# Lessons from a minibinder for a bacterial DUF4365 domain-containing protein

What does the binder have to cover? A strand with an open edge, a neighbouring patch that mixes greasy and positively charged residues, and one face of a helix. They belong to a DUF4365 domain-containing protein from Bacteria, and the binder is a minibinder of 89 residues.

Target sequence: MFDYGIDGEVEFRDNSGQPSGRKIYVQLKSGNSYLRTRRSDGREIFDVKHERHLEYWLSQPVDVFLVIRQTDERTGEQTIRWMNVTSYLKNRSDKQSRQIVFDGEPLTMKAVWTLRDDYFPRRSSS

Starting binder sequence: MIVSLSDLDKRFLQILFTFSFGNYEIYIFYDKKTNRIYAMFQKKDGSKPPVILDLEDPSEEDKDEIMEKYEEEDEDILWYFLSLLIKKF

Co-folded model of the target and the binder:
């Protein structure tokens, strides 16, 4: 249909293994050119070409995570980090900026499990 | 390590996550019988047999075998299984 900035999804299954409908969307970027280091403070910046792309992410029914893979050109070592850009865009003070300060965490199974726990907390009555 | 579906008992499997990207779905599941986490790689249309990886025993040979079985020329199959299956636990 259309797919401005949504490459896929992760659905979390409930504690019985059944489809839950609880999901996130992901935008995947692979390459060393997606993040630039801002000279003034060393922060990593993801530049969004069009304001409508930000609006599209914010309009989604679920949160969108930006997933970035970078490869060290000297060693071949790869890193993959991800960030909830929906939450970032909602909470930032400069709503007009097409620059995202990328504070992504390493994408690990632990990180995915932690996010799942937010949807299906086990600690309360269990 | 790639395992055979016939080595698993479906009655003891619990699917935890489903990843959907492009032409592929990846099911991450827990096997109550072995207490291990597996990932099942599958084409969305079911045209190829699934490939099941033991996420607690990965190898570089798993990548080559998956590419061969699915006749893929692009080694970027879901950024090779989401950073080698979302790294280890």
């Amino acid at each position: 249909m259309f797919d401005y900035g949504i490459d896929g999804e992760v659905e979390f299954r409930d504690n019985s293994g059944q489809p839950s409908g609880r999901k996130i969307y992901v935008q995947l970027k692979s390459g060393n050119s997606y993040l630039r280091t801002r000279r003034s403070d060393g922060r990593e910046i993801f530049d969004v070409k069009h304001e409508r792309h930000l609006e599209y992410w914010l309009s989604q029914p679920v949160d969108v995570f930006l997933v970035i893979r970078q490869t060290d050109e000297r060693t071949g070592e790869q890193t993959i980090r991800w960030m909830n850009v929906t939450s970032y865009l909602k909470n930032r003070s400069d709503k007009q900026s097409r620059q995202i300060v990328f504070d992504g965490e390493p994408l690990t199974m632990k990180a995915v499990w932690t996010l799942r726990d937010d949807y299906f907390p086990r600690r309360s009555s269990s | 390590m790639i395992v055979s579906l016939s080595d698993l008992d479906k009655r003891f499997l619990q699917i935890l996550f489903t990843f959907s990207f492009g032409n592929y779905e990846i099911y991450i599941f827990y096997d109550k019988k072995t207490n291990r986490i597996y990932a099942m790689f599958q084409k969305k249309d079911g045209s190829k047999p699934p490939v099941i990886l033991d996420l607690e025993d990965p190898s570089e040979e798993d990548k080559d075998e998956i590419m061969e079985k699915y006749e893929e020329e692009d080694e970027d199959i879901l950024w090779y299984f989401l950073s080698l299956l979302i790294k280890k636990f």

On the target, the strand from Asp7 to Phe12 offers its backbone, and the binder's strand 1 pairs with this stretch and the adjoining Arg13 through the backbones of Leu16, Thr18 and Ser20. The target's helix presents Met109, Val112, Trp113 and Arg116, where the binder's Phe17 packs. Leu28, Lys29, Ser30, Val67, Arg69 and Ile80 form the mixed patch. The binder's helix 2 covers it, chiefly with Trp79, while Asp76 makes a salt bridge with Arg69.

Structures and binding outcomes alike are computed here; no experiment has tested them. Each step is compared with the running best, which changes only when a step is predicted to improve on it.

Step 1. How is the favourability of binding affected by Gly22Tyr, in a loop, together with Leu85Asp, on helix 2? Result: it is predicted to go down, so the starting design remains the running best. Gly22 only grazes the target's Asp7, whereas Tyr22 packs against it. Leu85 lightly contacts the target's Met109, and Asp85 does no better there or at Thr108. A charged side chain probably suits greasy Met109 poorly, but the two mutations cannot be separated.

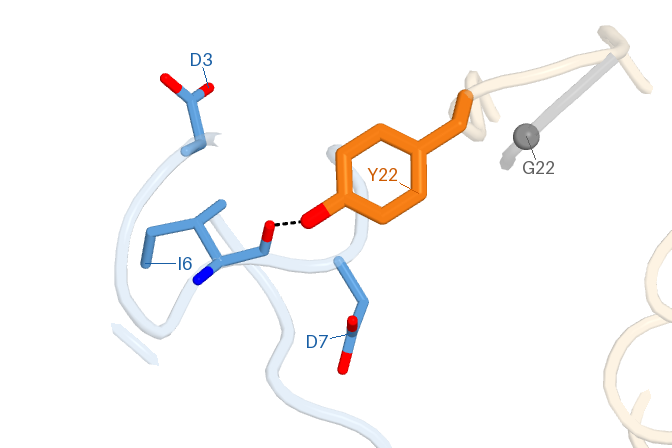
Gly22Tyr near the target's Asp3, Ile6 and Asp7, with the old side chain in gray, the new one in orange and the target's residues in blue. Dashes in these pictures mark polar contacts in a single prediction; a bond that most other predictions lack is treated as absent in the text.

Step 2. How does the Phe17Val variant, changed in the middle of strand 1, stack up against the running best on binding? Result: ahead of it, by prediction, and Val17 is carried forward. Phe17 packs on the target's Phe12, Val112, Trp113 and Arg116; Val17 keeps only Phe12 and Val112. The contacts alone do not explain a gain. Perhaps a smaller side chain simply fits this crowded spot more easily.

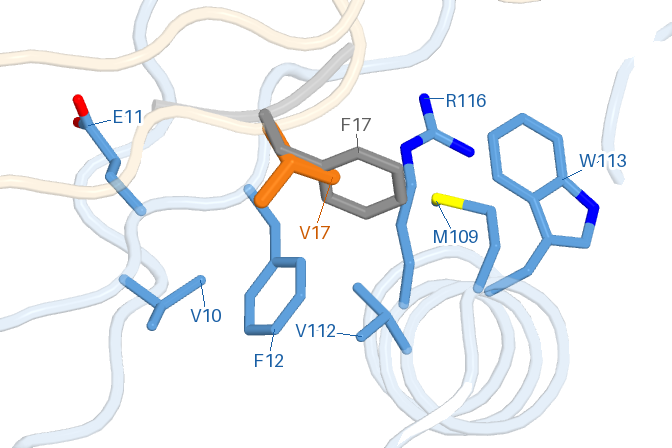
Phe17Val beside the target's Phe12, Val112, Trp113 and Arg116.

Step 3. Is it true, as my colleague thinks, that the variant with Ser20Asn, on strand 1, and Lys87Asn, in the loop after helix 2, binds the target more poorly than the running best? Result: yes, your colleague is right, as far as the prediction goes, and the running best stands. Residue 20 keeps its backbone hydrogen bond with the target's Glu9, and Asn20 adds packing on that residue. Lys87 has no steady contact, and Asn87 merely grazes Gln78. Nothing in these contacts accounts for the loss.

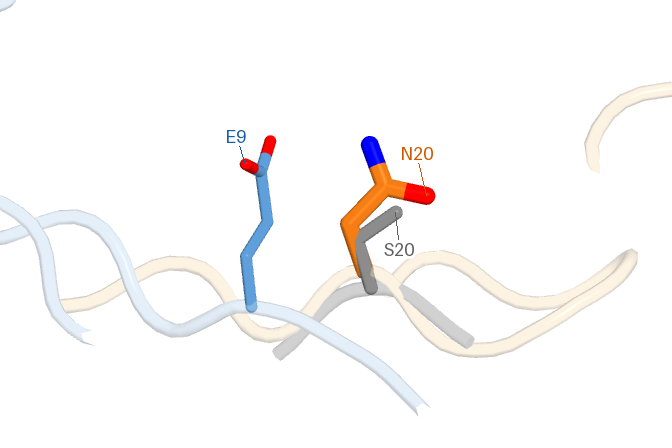
Ser20Asn facing the target's Glu9.

Step 4. Following Ile15Leu, on strand 1, and Leu85His, on helix 2, how does the binder compare with the running best? Result: it is predicted to bind much worse, and neither mutation is kept. Leu15 packs on the target's Arg13 just as Ile15 does. Leu85 packs on Met109, but His85 has no steady partner. New packing by the binder's Tyr80 on Leu28 and Ser83 on Ile80 does not rescue the design. Losing a greasy contact at Met109 may contribute, though the pair was tested only together.

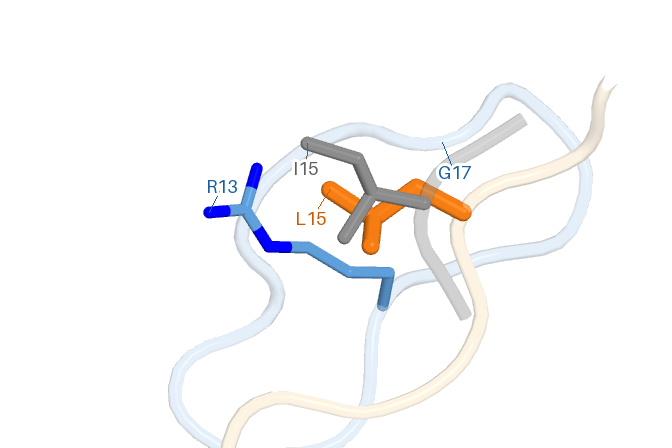
Ile15Leu near the target's Arg13 and Gly17.

Step 5. What is the expected binding outcome of Leu84Val, a single mutation on helix 2, relative to the running best? Result: likely impaired, so Leu84 stays. The position itself gains, since Leu84 has no steady contact and Val84 packs on the target's Leu107. The cost appears next door: the binder's Trp79 loses its packing on Ser30, Arg69 and Ile80. One inference is that the smaller side chain disturbs how the helix rests on the target.

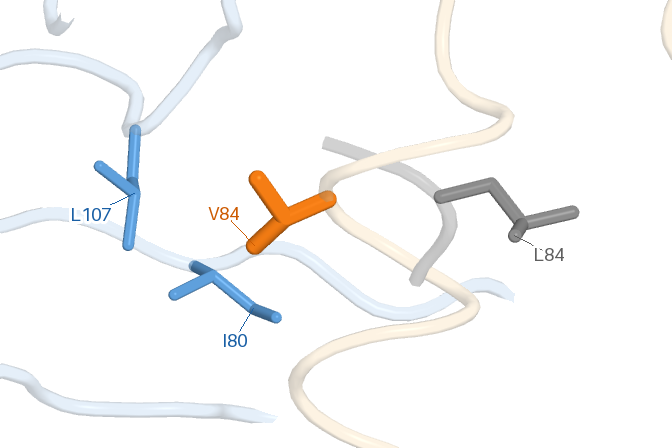
Leu84Val beside the target's Ile80 and Leu107.

Step 6. Would the variant with Thr18Met, on strand 1, and Leu85Gly, on helix 2, bind the target better or worse than the running best? Result: worse, according to the prediction, and the running best is unchanged. Met18 preserves the backbone hydrogen bond with the target's Glu11. Gly85 has no side chain, and the packing of Leu85 on Met109 shrinks to a light touch. A regained salt bridge between the binder's Asp76 and the target's Arg69 does not compensate. The lost greasy contact is a plausible cause, not an isolated one.

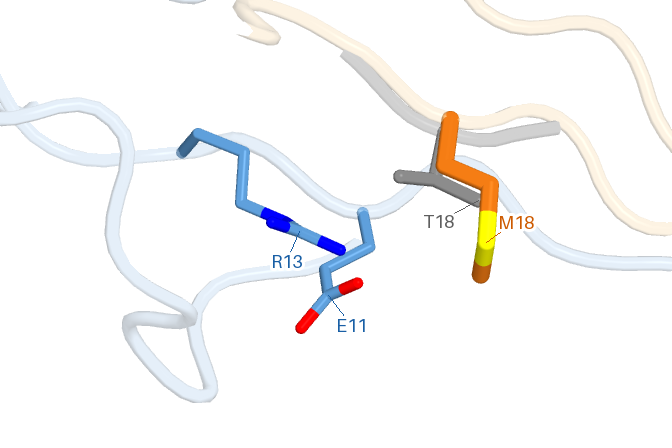
Thr18Met near the target's Glu11 and Arg13.

Step 7. How do Thr18Tyr, on strand 1, and Trp79Arg, on helix 2, affect the favourability of binding? Result: it is predicted to fall sharply, and both are dropped. Tyr18 keeps the backbone bond with the target's Glu11 and packs on it too. Trp79 spreads over Leu28, Lys29, Ser30, Val67, Arg69 and Ile80; Arg79 only brushes Arg69, and the whole binder shifts. Positive charge facing positive charge is a likely problem, though Thr18Tyr may share the blame.

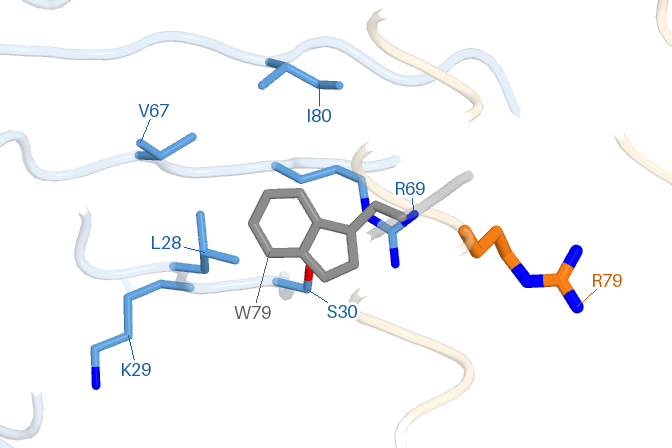
Trp79Arg against the target's Leu28, Lys29, Ser30, Val67, Arg69 and Ile80.

Step 8. How does the variant with Leu82Arg and Ser83Ala, neighbours on helix 2, stack up against the running best? Result: behind it in predicted binding, so both original residues remain. Leu82 packs on the target's Leu107, while Arg82 finds no steady partner. Ser83 gives up a hydrogen bond to Gln78 as Ala83, which packs on Ile80 instead. Trp79 also loses Ser30 and Ile80, despite new contacts by Val17, Phe19 and Asp76 elsewhere. Swapping a greasy side chain for a charged one beside Leu107 may hurt, but the pair hides each share.

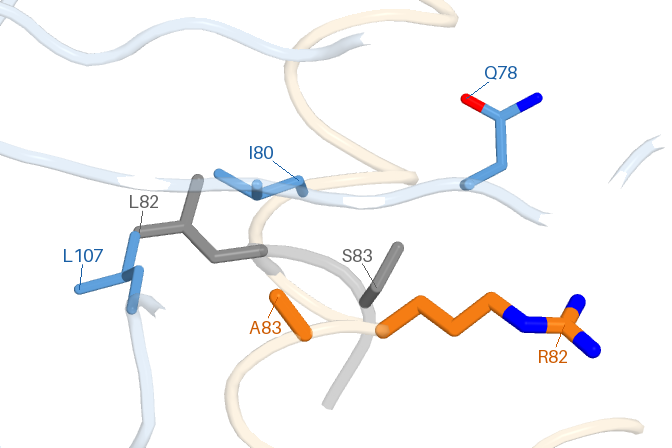
Leu82Arg and Ser83Ala near the target's Gln78, Ile80 and Leu107.

Step 9. Is it true, as my colleague thinks, that the Tyr27His variant, changed on strand 2, binds more poorly than the running best? Result: no, predicted binding is comparable, and the running best keeps Tyr27. Both the old and the new side chain merely skim the target's Arg13. The binder's Leu16 picks up packing on Arg116, with no clear benefit. A position this marginal probably has little to lose.

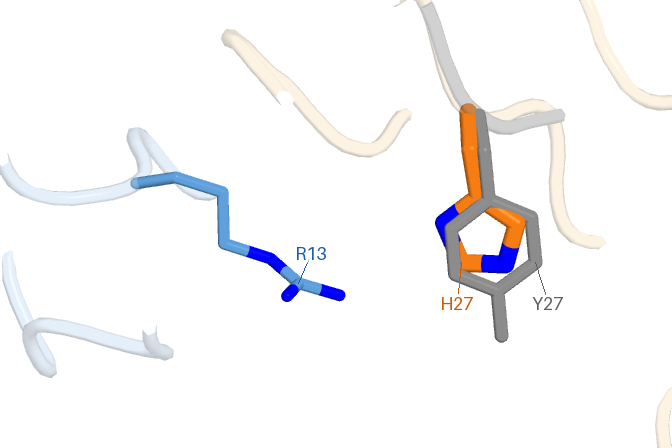
Tyr27His near the target's Arg13.

Step 10. Following Leu16Glu, on strand 1, and Trp79Glu, on helix 2, how does the binder compare with the running best? Result: it is predicted to bind better, and both mutations are carried forward. Residue 16 keeps its backbone bond with the target's Arg13; its packing on Trp113 gives way to a hydrogen bond there and a salt bridge with Arg122. Trp79 trades its broad packing for a salt bridge between Glu79 and Arg69. Negative side chains meeting positive ones offer a reasonable explanation, without showing which mutation matters more.

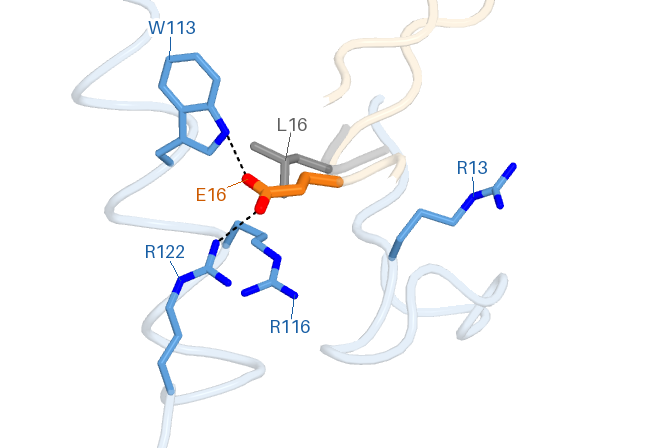
Leu16Glu among the target's Arg13, Trp113, Arg116 and Arg122.

Step 11. What binding outcome is expected of Tyr80Ile, alone on helix 2, relative to the running best? Result: likely impaired, so Tyr80 stays. Tyr80 packs on the target's Leu28, Lys29, Ser30, Val67 and Arg69, and its side chain hydrogen-bonds to the backbone of Lys29, Val67 and Arg69. Ile80 packs on Leu28, Arg69 and Ile80 of the target. Its side chain cannot hydrogen-bond, which probably explains part of the loss.

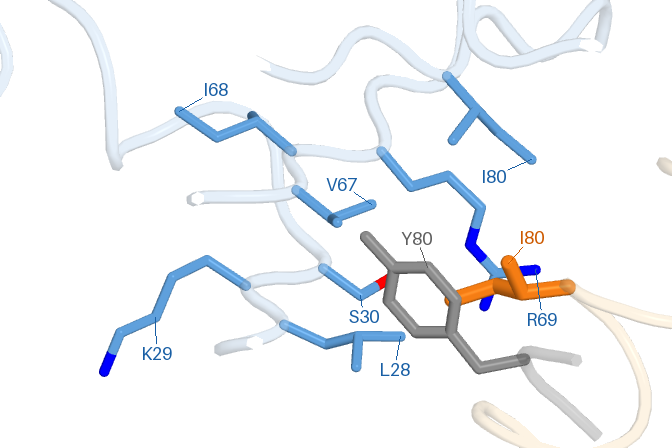
Tyr80Ile over the target's Leu28, Lys29, Ser30, Val67, Arg69 and Ile80.

Step 12. Would the variant with Ser20Asn and Phe21Ile, on strand 1, and Tyr80Ile, on helix 2, bind better or worse than the running best? Result: worse, by prediction, and all three are set aside. Asn20 keeps the backbone bond with the target's Glu9 but loses packing on it. Ile21 packs on Gly8, which Phe21 hardly meets. Ile80 again lacks Tyr80's hydrogen bonds, the likeliest handicap given the preceding step, though the other two mutations may add to it.

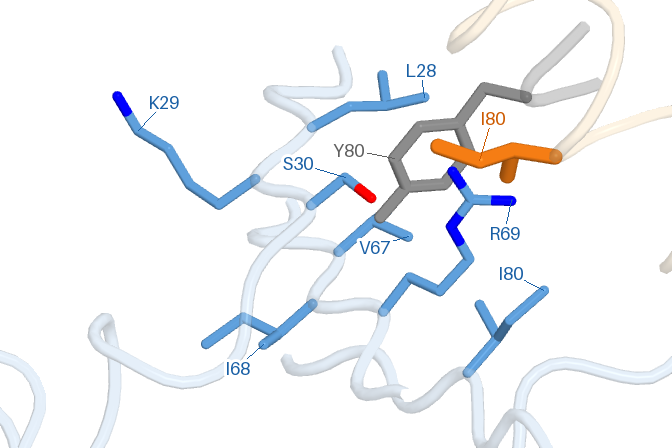
Tyr80Ile, from the triple variant, over the target's Leu28, Lys29, Ser30, Val67 and Arg69.

Step 13. How is the favourability of binding affected by Phe21Pro, on strand 1, and Tyr80Glu, on helix 2? Result: it is predicted to drop heavily, and the running best survives intact. Phe21 has only slight contact with the target's Asp7 and Gly8, whereas Tyr80 is deeply engaged with the mixed patch. For the variant, the prediction yields no trustworthy placement, so new contacts cannot be read. Proline cannot donate a backbone hydrogen bond and often disrupts strands, but losing Tyr80 could matter as much.

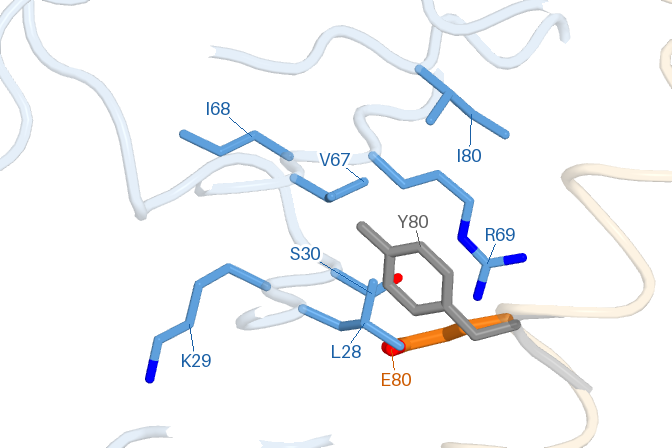
Tyr80Glu at the target's Leu28, Lys29, Ser30, Val67, Arg69 and Ile80.

Step 14. How does the variant with Lys87Asn and Lys88Tyr, both in the loop after helix 2, stack up against the running best? Result: behind it, on the predicted evidence, so both lysines remain. Lys87's side chain hydrogen-bonds to the backbone of the target's Gln78; Asn87 has no steady contact. Tyr88 gains much, packing on Thr79, Ile80, Leu107 and Thr108 and bonding with the backbone of Gln78, Ile80 and Met109. Yet Glu16 loses its bond to Trp113. The contacts leave the net loss unexplained.

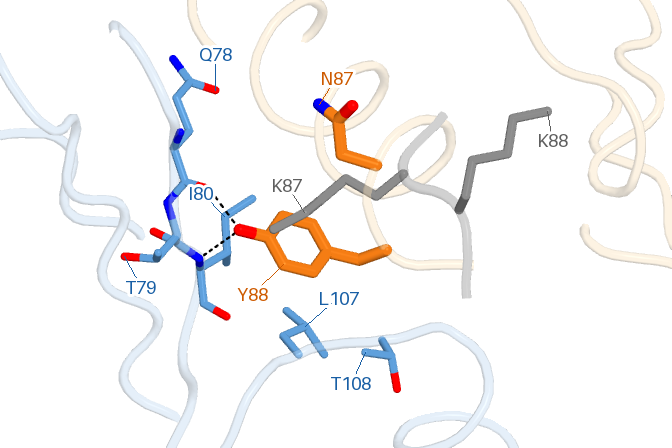
Lys87Asn and Lys88Tyr near the target's Gln78, Thr79, Ile80, Leu107 and Thr108, with the old binder laid onto the new pose.

Step 15. Is it true, as my colleague thinks, that the variant with Glu16Asp on strand 1, Ile37His on strand 3 and Lys87Val in the loop binds more poorly than the running best? Result: no, it is predicted to bind more strongly, and all three are carried forward. Asp16 keeps the backbone bond with the target's Arg13 and the hydrogen bond to Trp113, exchanging the Arg122 salt bridge for packing on Arg116. His37 still packs on Trp113, as Ile37 does. Val87 loses the bond to Gln78. Retaining an acid near the arginines fits the result, but the contacts do not reveal the source of the gain.

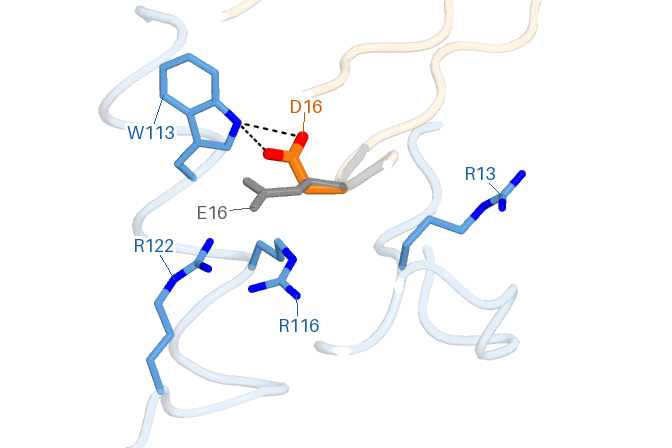
Glu16Asp among the target's Arg13, Trp113, Arg116 and Arg122.

Step 16. Following Tyr80Ile and Leu84Val, both on helix 2, how does the binder compare with the running best? Result: it is predicted to bind comparably, and the running best is retained. Ile80 loses Tyr80's hydrogen bonds but packs on the target's Leu28, Arg69 and Ile80. Val84 keeps Leu107 and Thr108 and adds Ile80. This extra greasy contact may offset the lost polar ones, which would fit Tyr80Ile faring worse alone.

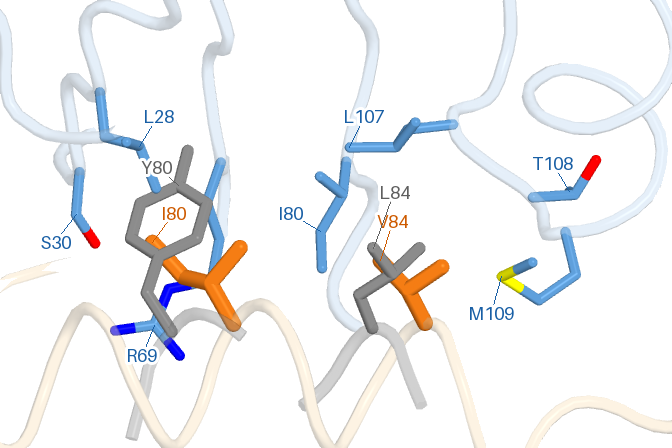
Tyr80Ile and Leu84Val near the target's Leu28, Arg69, Ile80, Leu107 and Thr108.

Step 17. What is the expected outcome of Gln14Met, on strand 1, with Tyr80Phe and Ser83Thr, on helix 2? Result: likely comparable to the running best, which stays in place. Met14 loses the side-chain bond to the backbone of the target's Asn15 but still packs on Ser16 and Gly17. Phe80 gives up its hydrogen bonds and packs on Leu28, Val67, Ile80 and Leu107. Thr83 exchanges a bond to Arg69 for one to Gln78. Greasy packing may again balance lost polar contacts.

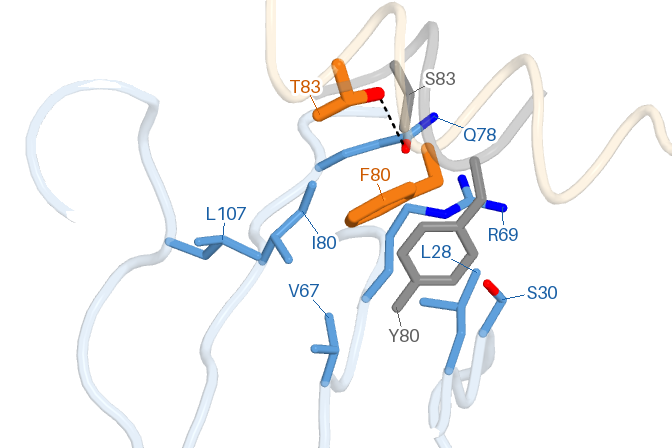
Tyr80Phe and Ser83Thr near the target's Leu28, Val67, Arg69, Gln78, Ile80 and Leu107.

The overall best is the variant from step 15. It differs from the start by Leu16Asp, Phe17Val, Ile37His, Trp79Glu and Lys87Val, and is predicted to bind far better.

Final binder sequence: MIVSLSDLDKRFLQIDVTFSFGNYEIYIFYDKKTNRHYAMFQKKDGSKPPVILDLEDPSEEDKDEIMEKYEEEDEDILEYFLSLLIVKF

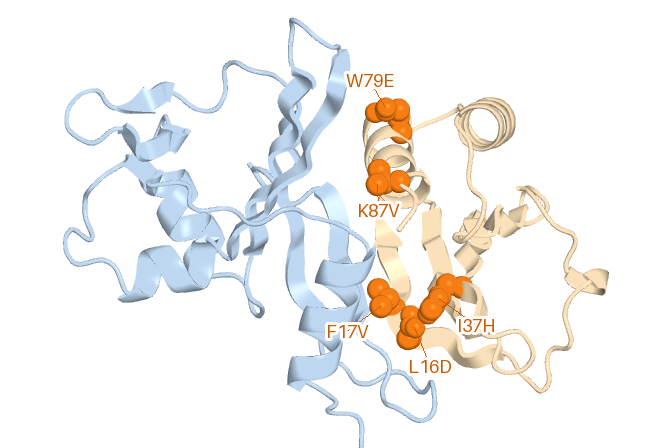
The whole final complex, with the target in pale blue, the binder in pale orange and the side chains that differ from the start as orange spheres.

So what does this target want from a binder? The predictions favor a strand that pairs with the target's open edge through the backbones of residues 16, 18 and 20. At 16, an acid near Trp113 and the arginines appears in both later gains, though always with other mutations. At 17, compact Val is favored over Phe, the clearest lesson because it was tested alone. Thr18 and Ser20 are best left as they are, since their replacements appear only in losing combinations.

On helix 2, Glu79 suits Arg69, whereas Arg there belongs to a heavily losing pair. Tyr80 combines aromatic packing with hydrogen bonds; Ile alone is worse, yet Ile or Phe can hold level with suitable partners. Leu84 is a sound default, although Val is tolerated beside Ile80. Leu85 deserves its place against Met109: Asp, His and Gly all accompany losses, never alone. Avoid Pro21 with Glu80, and be wary of a charge at 82. Finally, do not simply pile up contacts: Phe17Val is predicted to help with fewer, and the Lys88Tyr pair to hurt despite more.